# A nanobody against a Kp4 domain protein

Our target was a killer toxin Kp4 domain-containing protein, or possibly one domain of it. The site in question lay in two loops, one running from C18 to D25 and the other from G86 to C90.

Target sequence: MVAIATVAGSVFGFFDSCNGSFRCDKGMSISCKGAFNRFNDDTVYNSFTSRTNHDCAAIYRCDGDFPSLTGRQLKDLFAPIYAGQGCTSCGSHAFNGGSCEVTLNFCSNCLDSGNPN

Starting nanobody: QVQLQESGGGLVQAGGSLRLSCAASGNTFGIYQMGWYRQAPGKEREFVAGISRVIPEYADSVKGRFTISRDNAKNTVYLQMNSLKPEDTAVYYCAARKDNRLDKYWGQGTQVTVSS

Both chains were numbered sequentially, without antibody numbering conventions. Every structure came from a model, and every effect on binding was computed from those models rather than measured. Each mutant was built on, and compared with, the best design so far, which we'll call the template. Mutations were always in the nanobody, and the starting sequence had no reliable pose on the target.

## CDR2 and CDR3

We began with E to D at position 57, in CDR2, and K to V at position 104, in CDR3. The pair was expected to hurt, so the template stayed. One mutation shortened an acidic side chain and the other removed a positive charge, but with neither design convincingly docked, contacts offered no explanation.

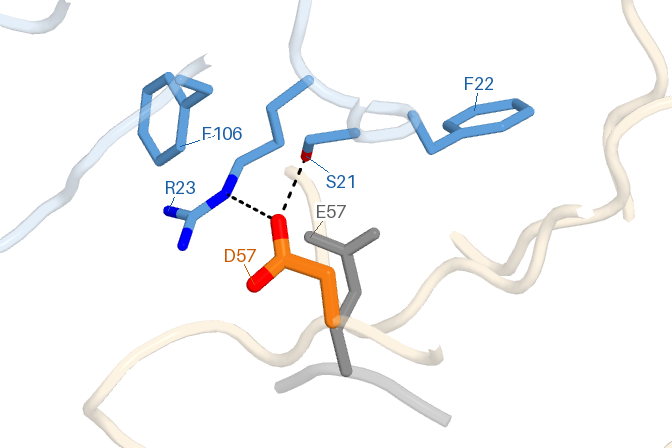
E to D at position 57 near target S21, F22 and R23, with the old side chain in gray, the new one in orange and target residues in blue. The close-ups each come from a single predicted structure, whose polar contacts are dashed; the text goes by what most predictions agree on, which may be fewer bonds.

Next came L to G at position 102, in CDR3. This was predicted to be advantageous, and the mutant became the template. The nanobody now had a credible pose, although G102 itself made no consistent contact. Glycine takes little room and allows unusual backbone angles, so it may have let the loop settle against the target.

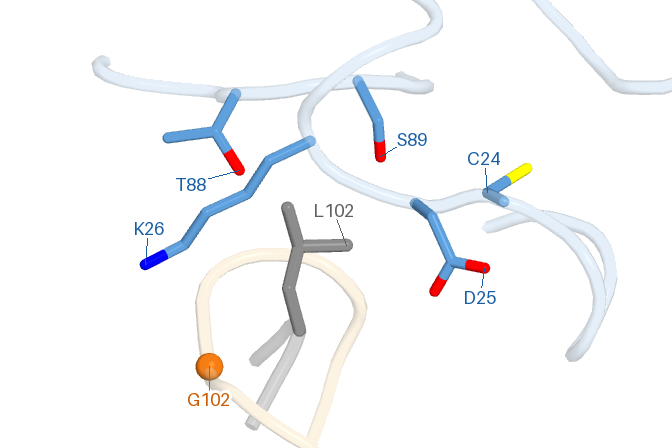
L to G at position 102, with target C24, D25, K26, T88 and S89.

Nearby in CDR3, N to K at position 100 came out ahead in the prediction and was carried forward. The asparagine had hydrogen-bonded to the backbone of target G20 and S21, rested on G20 and C24, and bonded to T88 through its own backbone. The lysine merely grazed C18.

But the pose had shifted. Nanobody R97 gained hydrogen bonds to the backbone of target C18 and G20, and nanobody Y32 settled on N19, while nanobody E57 lost its contacts with S21 and its bond to F22. The benefit probably came from this new seating.

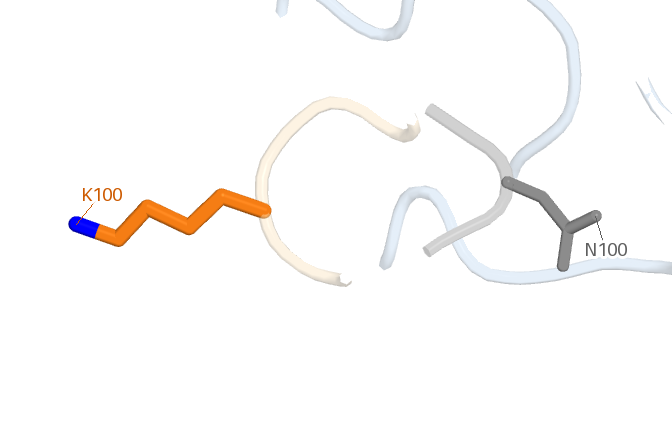
N to K at position 100, with the old nanobody laid onto the new pose and no target residue close enough to draw.

## CDR1 and the neighboring loops

We then had Y to L at position 32, in CDR1, with K to E at position 98, in CDR3. The mutant was predicted to bind more tightly and took over as template. Leucine kept the tyrosine's packing on target N19 but could not keep its hydrogen bond to the G20 backbone. Neither residue at 98 held a lasting contact.

In CDR3, R97 gained packing on target C24 and D103 a hydrogen bond to T88. Meanwhile R97 lost a bond to the S21 backbone, G102 lost one to T88, and K104 stopped packing on F22. This mixed exchange singled out neither mutation.

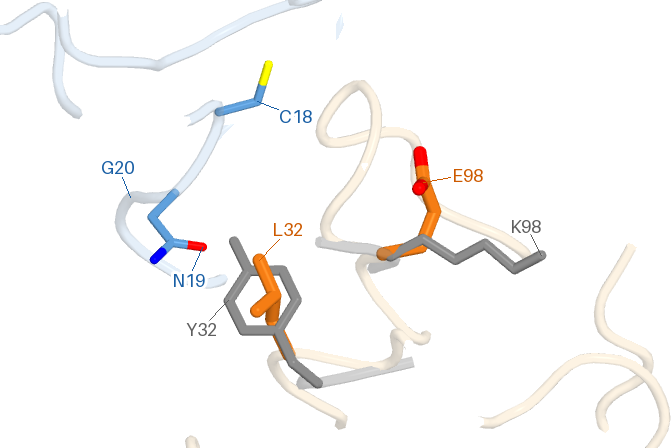
Y to L at position 32 and K to E at position 98, with target C18, N19 and G20.

Q to N at position 33, in CDR1, was predicted to be tolerated, with no real gain, and the template stood. The shorter amide still hydrogen-bonded to the target's G20 backbone and lay against F22, so either length apparently served. Nanobody R97 also recovered its bond to the S21 backbone.

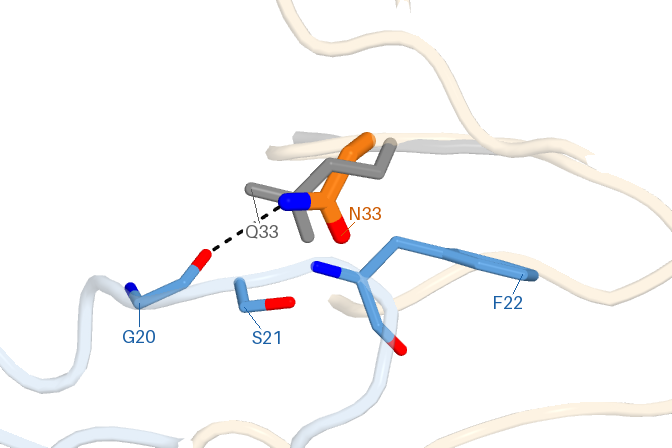
Q to N at position 33, with target G20, S21 and F22.

For D to K at position 99, in CDR3, the calculation showed no preference, and the template was again retained. Aspartate had brushed target C18, and lysine brushed C18 and N19. Contact this light was probably why a charge reversal mattered so little.

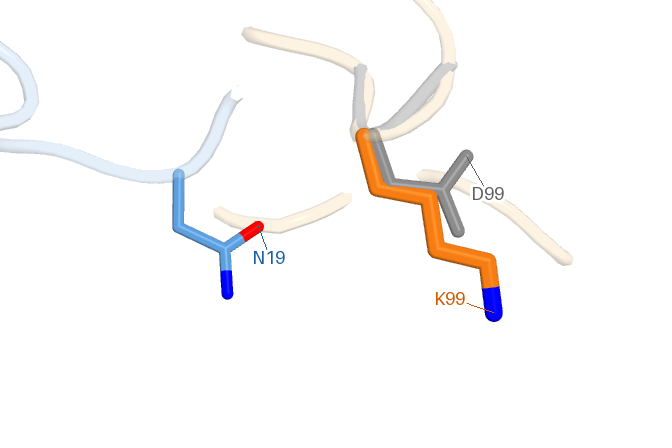
D to K at position 99, beside target N19.

Now take Q to N at position 33 and D to K at position 99 together, plus V to D at position 54, in CDR2. This mutant was favored by the calculation, and all three mutations entered the template. Positions 33 and 99 kept their contacts, and the bond from nanobody R97 to the target's S21 backbone reappeared. Neither residue at 54 engaged the target steadily. That mutation was never tested alone, so the gain could have come from it or from the combination.

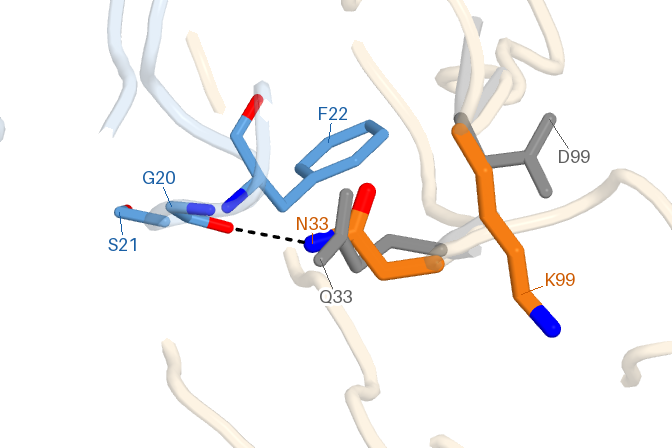
Q to N at position 33 and D to K at position 99, with target G20, S21 and F22.

Back in CDR1, F to S at position 29 was expected neither to help nor to hurt, and was not kept. Neither the aromatic ring nor the small hydroxyl side chain had a stable contact with the target, which fit the indifference.

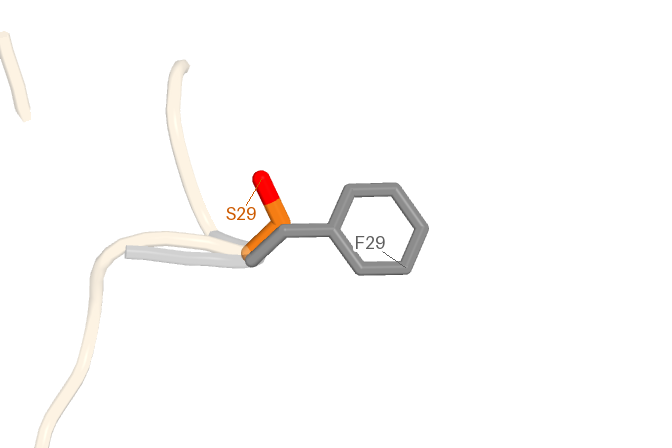
F to S at position 29, with no target residue within drawing range.

Another mutant combined F to S at position 29, I to E at position 55 in CDR2, and D to T at position 103 in CDR3. It came out level in the prediction, leaving the template in place. Positions 29 and 55 had no regular contacts before or after. Threonine gave up the aspartate's hydrogen bond to target T88 and only skimmed that residue, but the backbone of nanobody G102 picked up a bond to T88, perhaps compensating.

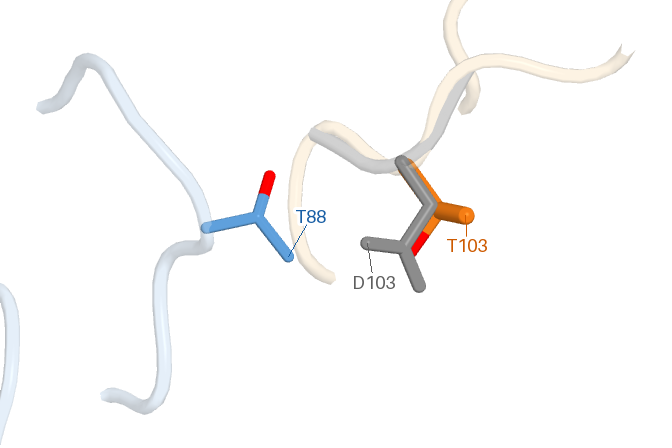
D to T at position 103, beside target T88.

## Facing the target's C18 to D25 loop and T88

In CDR2, E to M at position 57 was predicted to be severely damaging and was discarded. The glutamate had lain against target R23, and with methionine there was no dependable pose. An acidic group near that arginine may have helped orient the nanobody, something a neutral, hydrophobic side chain could not do in the same way.

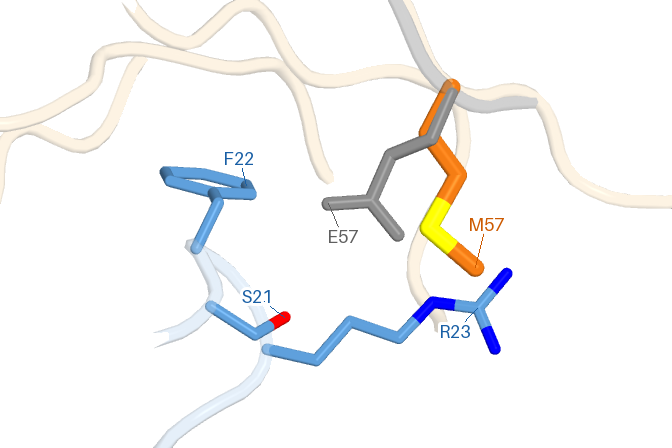
E to M at position 57, laid onto the earlier design's pose, with target S21, F22 and R23.

Two CDR3 mutations followed, R to K at position 97 and R to Y at position 101. The mutant was predicted to bind much more weakly, and the template held. R97 had hydrogen-bonded to the backbone of target C18, G20 and S21 while packing on F22 and C24. Lysine kept only the F22 packing. Y101 preserved the main-chain bonds to target T88, but its packing moved from T88 to G86. The lost bonds at 97 were a plausible cause, though both mutations could have contributed.

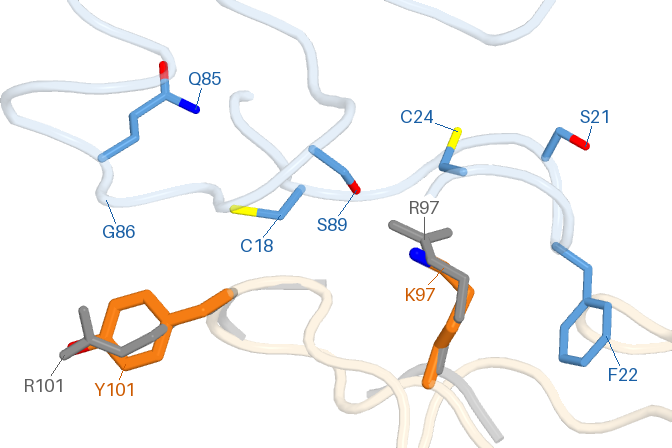
R to K at position 97 and R to Y at position 101, with target residues including C18, S21, F22, C24 and G86.

Then came N to Y at position 33, R to T at position 97 and R to Y at position 101. This set was strongly disfavored by the calculation and was dropped. No trustworthy pose remained. In the template, these positions had gripped both target loops, through G20, F22 and T88 among others. Threonine likely lacked the arginine's reach, and a ring at 33 may have crowded F22, but the effects could not be separated.

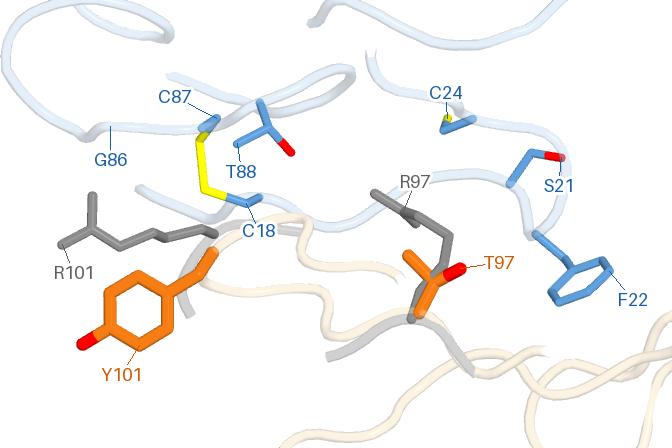
R to T at position 97 and R to Y at position 101, laid onto the earlier design's pose, with target residues including C18, S21, F22, C24 and T88.

Consider N to Q at position 33, K to I at position 99 and G to L at position 102. The mutant fell far behind in the prediction and was set aside. Glutamine kept the contacts at 33, and position 99 simply grazed target N19 instead of C18. Leucine pressed on target T88 and S89, which glycine had hardly touched.

Nanobody E57 and K104 gained contacts around target F22, but L32 left N19, and R97 lost its bonds to the C18 and S21 backbone. Bulk at 102 may have pushed the nanobody out of position, consistent with the earlier preference for glycine, although it was not isolated here.

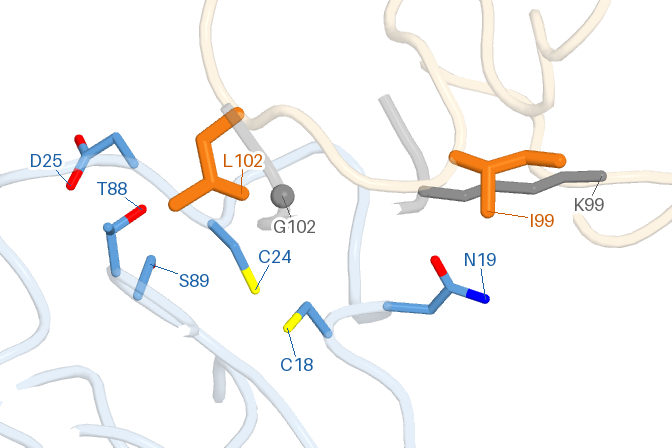
G to L at position 102 and K to I at position 99, with target C18, N19, C24, D25, T88 and S89.

G to M at position 35 in CDR1, R to G at position 97 and D to E at position 103 were together expected to hurt badly. We kept the template. The mutant had no convincing pose. Glycine removed the whole side chain that had bonded to the target's backbone, methionine added bulk where G35 had just touched target F22, and glutamate lengthened the partner of target T88. Any of these could have contributed.

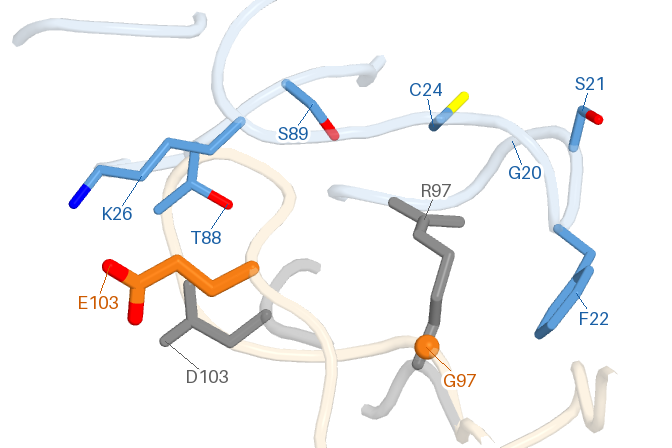
R to G at position 97 and D to E at position 103, laid onto the earlier design's pose, with target residues including G20, S21, F22, C24 and T88.

What about R to K at position 97 alone? It was predicted to bind more weakly and was not adopted. Lysine packed on target S21 and F22 and bonded to the C24 backbone, and nanobody K104 gained packing on F22, but the bonds to C18, G20 and S21 vanished. Positive charge was apparently not enough: arginine's broad guanidinium group can bridge several backbone carbonyls more readily than lysine's amine. The drop was smaller than with Y101 also present, suggesting that the tyrosine had added to the damage.

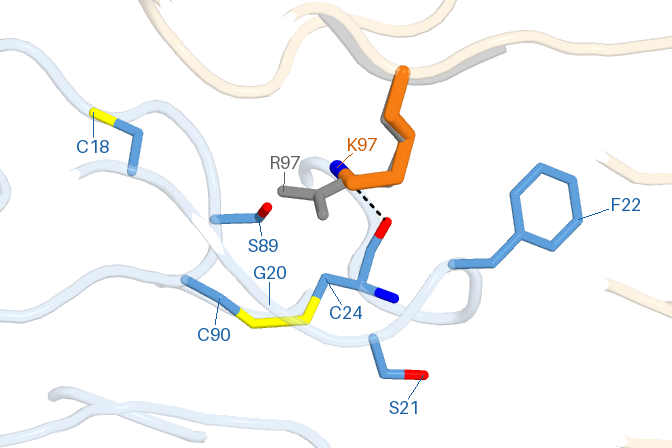
R to K at position 97, with target residues including C18, G20, S21, F22 and C24.

In CDR3, K to Y at position 104 was heavily disfavored by the calculation, so the template remained. Lysine had hydrogen-bonded to the backbone of target F22 and C24. Tyrosine kept the F22 bond, lost the other and leaned on D25. New backbone bonds, from nanobody E57 to F22 and from R97 to C24, did not rescue it. A flexible, positive side chain probably suited these backbone carbonyls, next to an aspartate, better than a rigid ring did.

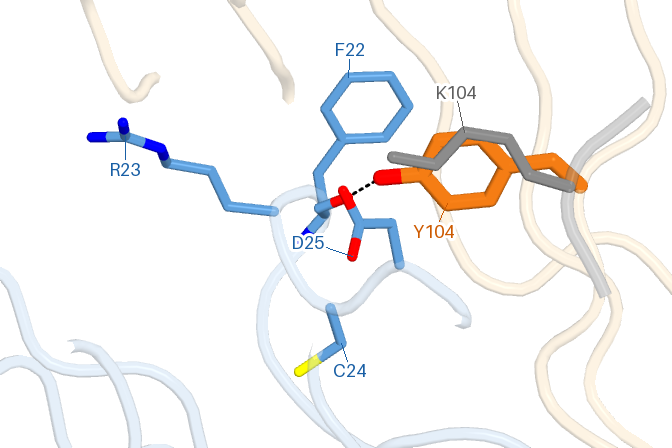
K to Y at position 104, with target F22, R23, C24 and D25.

## The whole interface

The best design overall carried L32, N33, D54, E98, K99, K100 and G102. It came out far ahead of the start in the prediction, with a confidently modelled interface.

Final nanobody: QVQLQESGGGLVQAGGSLRLSCAASGNTFGILNMGWYRQAPGKEREFVAGISRDIPEYADSVKGRFTISRDNAKNTVYLQMNSLKPEDTAVYYCAAREKKRGDKYWGQGTQVTVSS

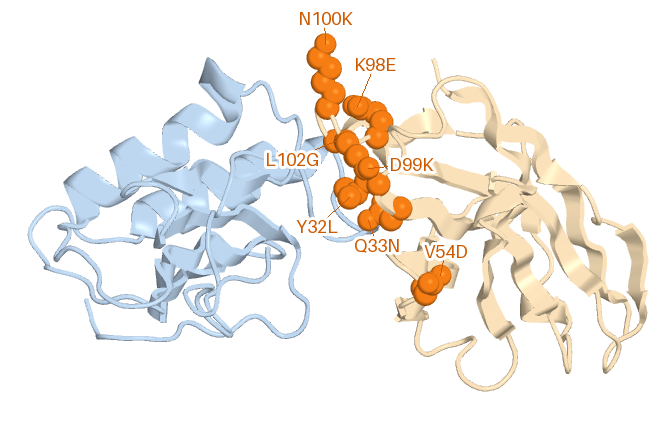
The final complex, with the target in pale blue, the nanobody in pale orange and side chains that differ from the start as orange spheres.

So what did this target want? The predictions favored hydrogen bonds to the backbone of its C18 to C24 stretch, supplied by an arginine at nanobody position 97, a lysine at 104 and an amide at 33. Target F22 was surrounded by nanobody N33, A95 and R97 and by the framework aromatics Y37 and F47, though 37, 47 and 95 were never varied. Nanobody L32 covered target N19, and E57 joined F47 against target R23.

On the other loop, target T88 was held by nanobody R101, largely through its main chain, and by D103, whose bond appeared replaceable. The calculation preferred glycine to leucine at 102 and lysine to asparagine at 100, apparently for how they let the nanobody sit. Positions 29, 55 and 99 seemed permissive.

The predictions argued against replacing R97, even with lysine, against methionine at 57 and tyrosine at 104, and more tentatively against bulk at 102 and tyrosine at 101. Extra contacts elsewhere did not make up for losing the arginine's hold on the target's backbone.